Designing a minibinder against putative protein p31

The target was putative protein p31 from Acyrthosiphon pisum secondary endosymbiont phage 1.

Target sequence: MEIKVIENIEQFYRFFTDKAKVGYAMENNGEYQLKNNQLYVGVYEGLMLVGFFSIEFIRNKLIEVHPVFEPGFRGQYALAATKRFSNWLINNIHFSTVITYVPEKTPWGKVICQLMKMRKVGVIDNALTAGHHQINMTLYQVTKEELVNGWKQRR

Starting binder: DDKEDIEILTSVGKEEAEEFGPEAIKIFDEVMKIVKENKGDEKKVVKILINLLFTLQKKFFPDLLYFF

The predicted pose of the binder on its target:
């Protein structure tokens, strides 16, 4: 498993053409929208891109992070990748605080937030439309200091 | 480490089961019996708990499998 910035946009694009990979298919008709203010950090098995973390730079030191994995790599592999990504993020990105939001009734989003030592700060009502459902999202945050301290305590 | 993973997965599994309701709680309780029977094999317990989270998501809110 290797964590590195995605340099080949064509490889990244093929990863997104399958609705089962992209995570919000119901809201955006299965298409992931690339954004100008994002960095994409790939998770590689050899030369194969099997997942990524998106990093959106909201402000100079405030970033938003979201994981995306191929179906076969979502379980125990994604847990290990999240731990490696946390260390990579501490050493490679300039930030004070990370935020993310997790749809209600999505256990994996909650697991990833807890692995990154994040804490709940609020609920955004009706933040996501999935089919005929309006779904709340929970906002999580962690400071760099909290993330560093939580990483040291894992041993 | 497997112990921390087990704690996180169990906590999230319980919270999600409670959000989904009585059927999900029964499934969680049954899985926790199996976890107890296998407590000496932490890698196996992690796999069991991962499968629980997939089962809960697929059975009770399948429209949201897009993140994982």
């Amino acid at each position: 498993m290797e964590i590195k910035v995605i340099e080949n946009i064509e490889q990244f694009y093929r990863f997104f053409t399958d609705k089962a990979k992209v995570g919000y298919a119901m809201e955006n008709n299965g298409e992931y929208q690339l954004k100008n203010n994002q960095l994409y950090v790939g998770v590689y098995e050899g030369l194969m891109l099997v997942g990524f973390f998106s990093i959106e730079f909201i402000r100079n030191k405030l970033i938003e992070v979201h994981p995306v994995f191929e179906p076969g790599f979502r379980g125990q592999y994604a847990l290990a990748a999240t731990k490696r990504f946390s260390n990579w993020l501490i050493n490679n990105i300039h930030f004070s605080t990370v935020i993310t939001y997790v749809p209600e009734k999505t256990p994996w989003g909650k697991v990833i937030c807890q692995l990154m030592k994040m804490r709940k700060v609020g609920v955004i009502d009706n933040a996501l439309t999935a089919g005929h459902h309006q779904i709340n999202m929970t906002l999580y945050q962690v400071t760099k200091e909290e993330l560093v301290n939580g990483w040291k305590q894992r041993r | 480490d497997d112990k921390e993973d087990i704690e996180i997965l169990t906590s999230v599994g319980k919270e999600e089961a409670e959000e989904f309701g009585p059927e999900a709680i029964k499934i969680f309780d049954e899985v926790m019996k199996i976890v107890k029977e296998n407590k000496g094999d932490e890698k196996k317990v992690v796999k069991i708990l991962i499968n629980l989270l997939f089962t809960l998501q697929k059975k009770f809110f399948p429209d949201l499998l897009y993140f994982f």

All structures and binding outcomes described here were predicted by computation rather than measured.

1. The starting binder was the first template, the design on which mutations were made. F61->N changed a residue in its C-terminal tail that lay against target K105, H133 and I135. Once it was introduced, the predicted interaction strengthened slightly, and this variant became the template. N61 still touched K105 and added a hydrogen bond to its backbone, suggesting that a smaller, polar side chain suited this spot.

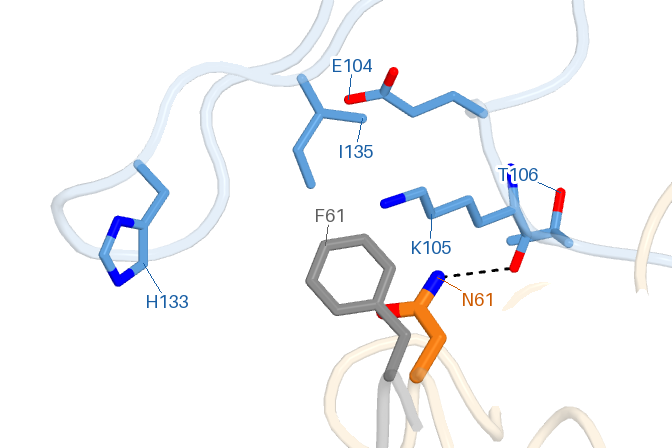
F61->N, with the old side chain gray, the new one orange, and target residues including K105, H133 and I135 blue. These views use one predicted model apiece and draw its polar contacts as dashes; the text goes by what most predictions agree on, which may be fewer bonds.

2. E16->Y/E19->D/F67->W/F68->N replaced two helix 1 glutamates salt-bridged to target K110, and two tail rings touching target Y24 and I112. Under these mutations, predicted binding was essentially unaffected, and the template stayed. Y16 lay along target K105 to P107, D19 kept its bridge, W67 reached target P103, L128 and M137, and N68 hydrogen-bonded through its backbone to target R74. Gains and losses may have cancelled.

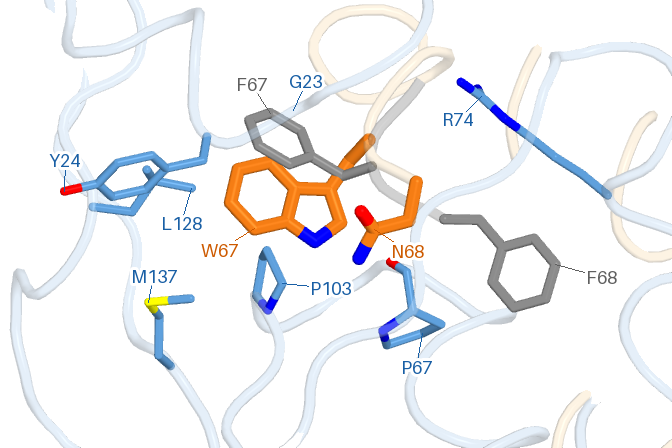
F67->W/F68->N with target Y24, R74, P103, L128 and M137.

3. Next came F54->W/N61->F/D63->P/F68->N. On the target, F54 of helix 3 had touched R74, G75 and W108, N61 had bonded to K105, D63 had grazed Y24, and F68 had met I112. The set tended to leave modelled binding alone and was dropped. The binder shifted, bringing F61 to target I135, P63 to H133 and N68 to A20, while W54 lost G75. These changes may have masked the small cost expected from restoring F61.

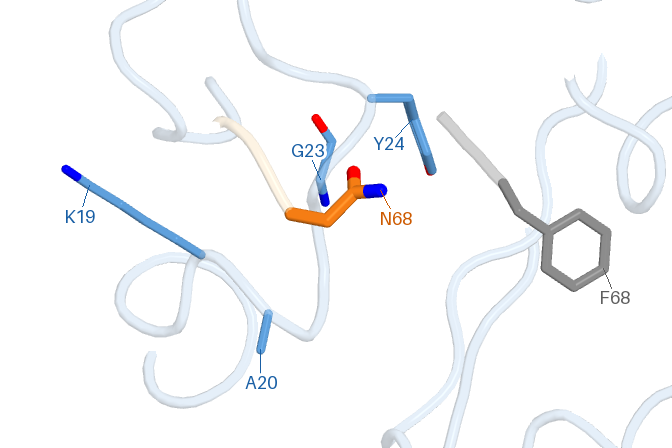
F68->N near target A20, G23 and Y24, with the old binder laid onto the new pose.

4. I50->H/D63->M altered the loosely held D63 and a helix 3 isoleucine nestled among target G75, Q76, L79 and W108. Once both were introduced, the computed interaction weakened, so the template stayed. H50 kept those neighbours and bonded to the Q76 backbone, and M63 reached target H133 and I135, but binder F54 lost two partners. A polar ring plausibly fitted this largely nonpolar site poorly, though neither mutation was tested alone.

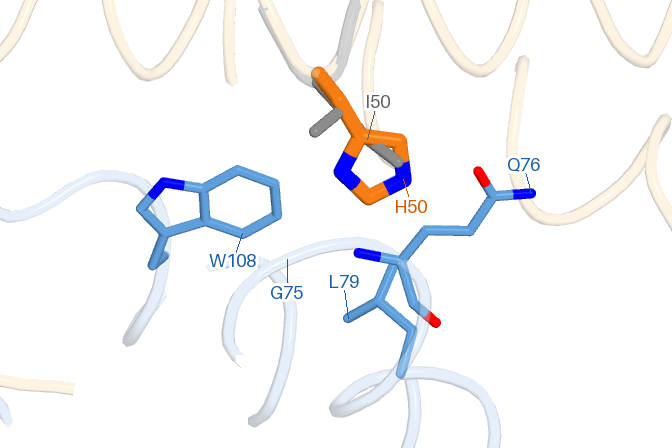
I50->H among target G75, Q76, L79 and W108.

5. F67->L removed the tail ring resting on target Y24. Under this mutation, predicted binding was about the same, and it was not kept. L67 met target V22, G23 and P103 instead, so the ring appeared dispensable.

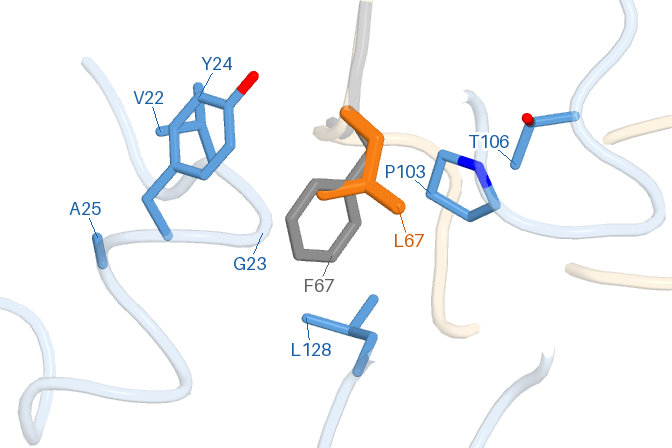
F67->L with target V22, G23, Y24 and P103.

6. D63->Y/Y66->F changed two tail residues that only brushed the target, the first at Y24 and the second around G23 and R74. The pair tended to leave computed binding alone and was set aside. Y63 found no steady partner, while F66 made a backbone hydrogen bond with target G23 and touched M26, P103 and L128. The contacts did not explain why this packing brought no gain.

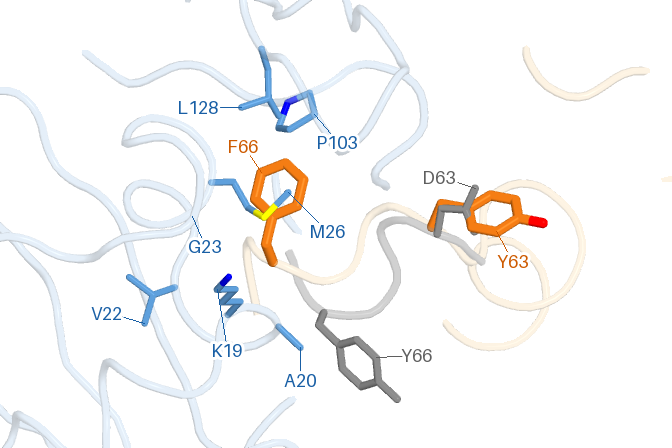
D63->Y/Y66->F with target G23, M26, P103 and L128.

7. E16->F/F54->K/F67->W/F68->N removed a salt bridge to target K110 and replaced rings lying against target W108, Y24 and I112. Once these were introduced, the modelled interaction persisted largely unaltered, and the template stayed. F16 covered target K105 to P107, K54 retained W108, W67 reached P103 and M137, and the N68 backbone bonded to R74. Lysine's long hydrocarbon stem may have stood in for the ring.

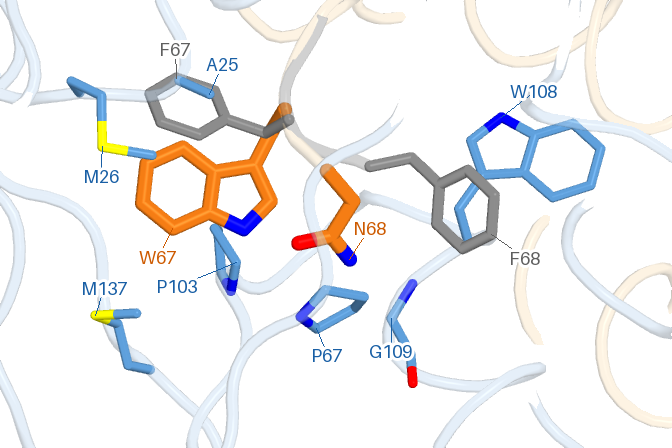
F67->W/F68->N with target A25, P103, W108 and M137.

8. N61->H replaced the tail asparagine bonded to the backbone of target K105. Under this mutation, predicted binding was essentially unaffected, and N61 was retained. H61 touched K105 without the bond, which binder Q57 now supplied, perhaps in compensation.

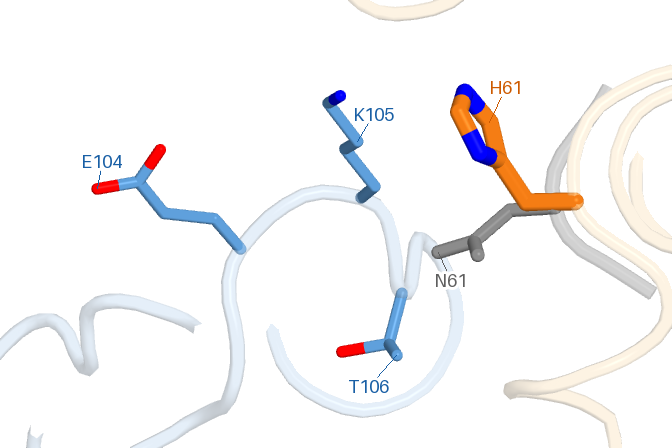
N61->H beside target E104, K105 and T106.

9. D5->F/F68->N changed a helix 1 aspartate paired with target K83, and the terminal ring on target I112. The pair probably worsened predicted binding and was dropped. F5 spread over target Q76, L79, K83 and L115, and N68 moved to P71, while binder I50 and F54 lost contacts. The bulky new ring may have disturbed helix 3 packing, although its effect was not isolated.

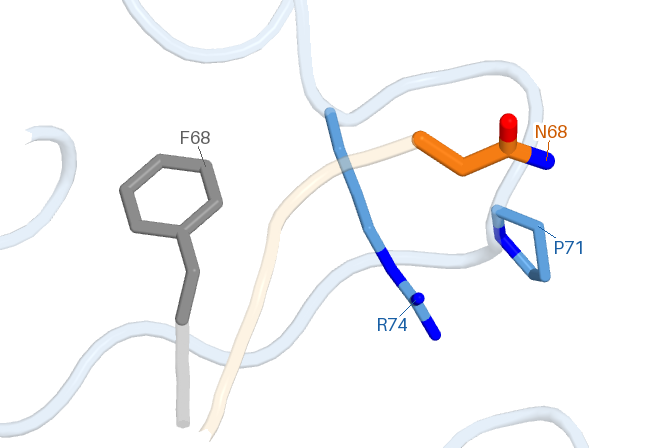
F68->N near target P71 and R74, with the old binder laid onto the new pose.

10. I50->W/D63->L enlarged the helix 3 residue seated against target L79 and W108, and replaced the aspartate skimming target Y24. Once both were introduced, the computed interaction weakened, and the template stayed. W50 left L79 for target V111, I112 and L115, and L63 met M26, A130 and H133. Binder E4 and D5 lost salt bridges to target R154 and K83, suggesting that the large indole crowded helix 1, though L63 could have contributed.

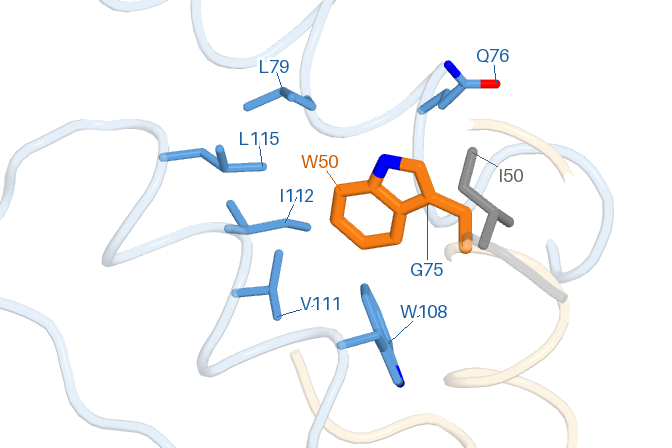
I50->W among target L79, W108, V111, I112 and L115.

11. E19->Q/F54->W/L65->W/F68->Q changed a partner of target K110, the rings on target W108 and I112, and a tail leucine grazing target R74. Under this set, modelled binding hardly moved, and nothing was kept. Q19 lost the salt bridge, W54 held R74 and W108, W65 remained peripheral, and Q68 met target P67 and V68. The charge at binder position 19 seemed inessential.

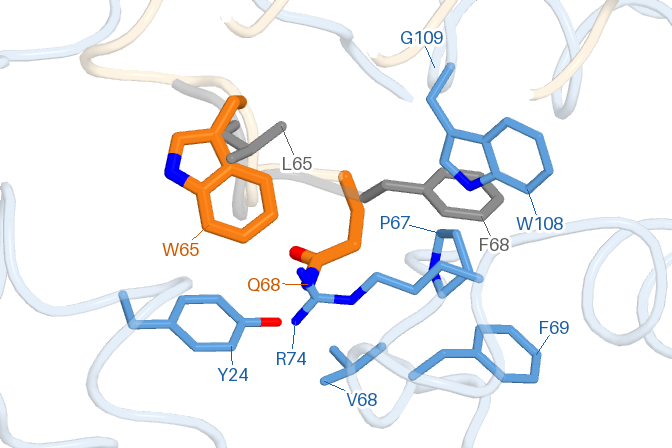
L65->W/F68->Q with target P67, V68, R74 and W108.

12. In D1->A/E19->D/F20->Y/L65->Y, the N-terminal D1 and tail L65 had scarcely reached target K83 and R74, while E19 and F20 of helix 1 had engaged target K110 and K105. The set tended to leave predicted binding alone and was dropped. D19 kept the salt bridge and Y20 added a bond to the K105 backbone, while A1 and Y65 stayed marginal. Preserving the acid and the ring probably preserved their roles.

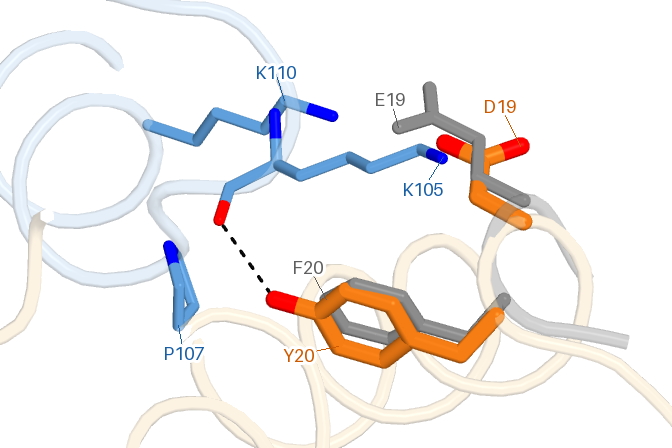
E19->D/F20->Y beside target K105, P107 and K110.

13. E19->I/F68->N removed an acid paired with target K110 and the ring on target I112. Once both were introduced, the computed interaction remained much the same, and the template stayed. I19 leaned on target K105, and N68 hydrogen-bonded to target A25 and Y32. Its changing partners across variants suggested a mobile tail end.

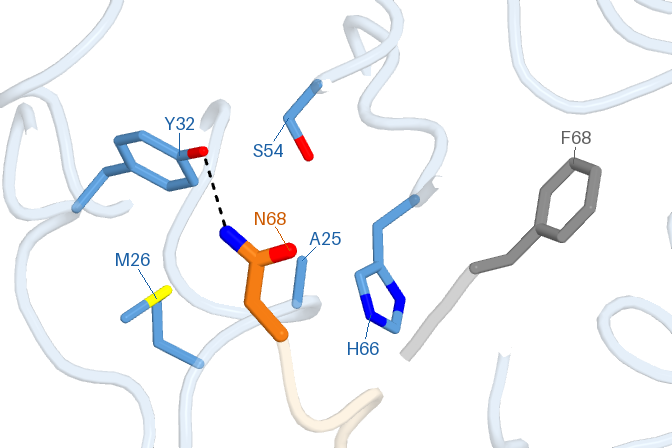
F68->N near target A25, Y32 and H66, with the old binder laid onto the new pose.

14. F67->T put a small polar residue in place of the tail ring on target Y24. Under this mutation, predicted binding was essentially unaffected, and F67 was retained. T67 still touched Y24 and bonded to it through the backbone, again implying little need for a ring.

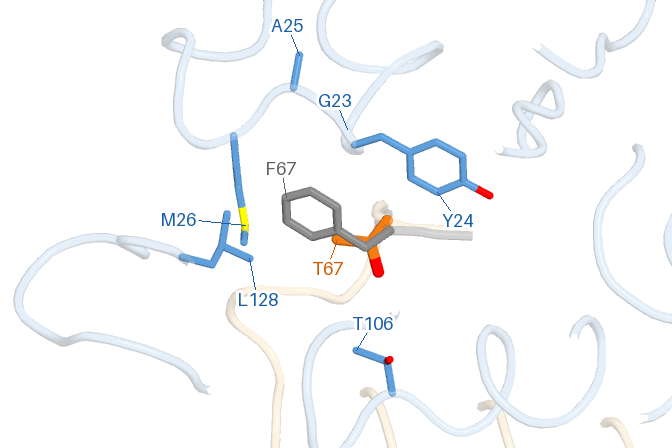
F67->T with target G23, Y24, A25 and M26.

15. E16->Y/D63->Y/Y66->F/F68->N replaced the helix 1 glutamate engaging target T106, P107 and K110, two loosely placed tail residues, and the ring on target I112. Together they improved modelled binding, and this variant became the template. Y16 lay across target K105, T106, P107 and K110, and Y63 settled on target H133 and I135, whereas F66 and N68 made only glancing contact. The two tyrosines may have helped by covering neighbouring surfaces with their broad rings. Each mutation had appeared without benefit in variant 2 or 6, so the gain seemed to depend on the combination.

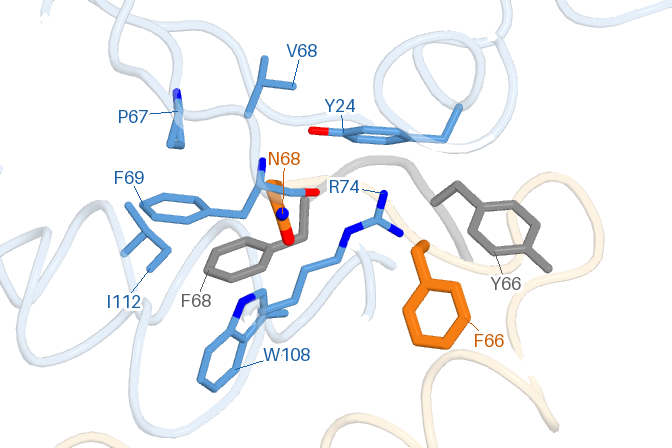
Y66->F/F68->N with target Y24, P67, R74, W108 and I112.

16. D2->N/F54->N changed a helix 1 residue with no stable partner and the helix 3 ring against target R74, G75 and W108. Once both were introduced, the predicted interaction strengthened slightly, and they were kept. N2 remained free of steady contacts, while N54 touched and hydrogen-bonded to W108, which binder L9 now also reached. An amide can pair with the indole NH, making N54 the likelier contributor, but the mutations were not separated.

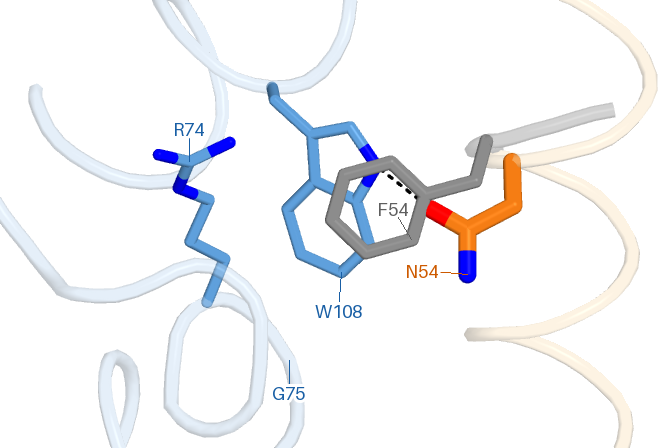
F54->N beside target R74, G75 and W108.

Variant 16 was the best overall and was predicted to bind far better than the start. It carried D2->N/E16->Y/F54->N/F61->N/D63->Y/Y66->F/F68->N.

Final binder: DNKEDIEILTSVGKEYAEEFGPEAIKIFDEVMKIVKENKGDEKKVVKILINLLNTLQKKFNPYLLFFN

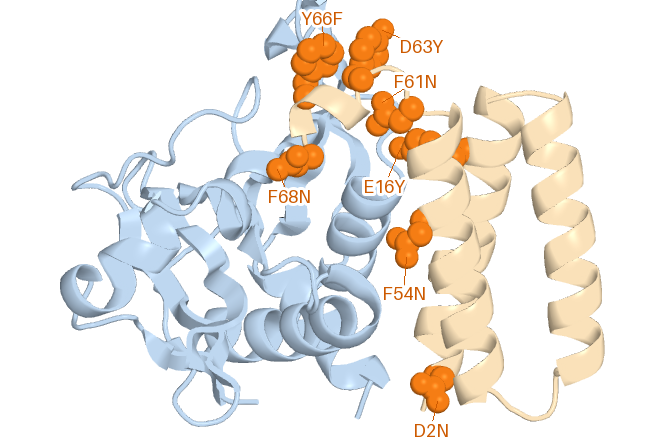
The final complex, with the target pale blue, the binder pale orange, and side chains that differ from the start as orange spheres.

The predictions favored an aliphatic core, with binder I8, L9, V12, I50 and L53 covering the target surface formed by L79, P107, W108, V111 and L115. Around it, binder acids met the target's basic residues: E4 with K117 and R154, D5 with K83, and E15 with K110. Most of these positions were never varied, so their importance was inferred from the modelled structure.

The favored additions were tyrosines at binder positions 16 and 63, introduced with other tail mutations and facing target P107 and H133, respectively. Small amides were more weakly favored at 61, by the target K105 backbone, and probably at 54, by target W108. Binder positions 19 and 65 to 68 tolerated substitution, and extra contacts there brought no evident gain. The predictions argued against a polar or oversized ring at 50 and, less firmly, against trading the acid at 5 for an aromatic, although each of those changes came with a second mutation.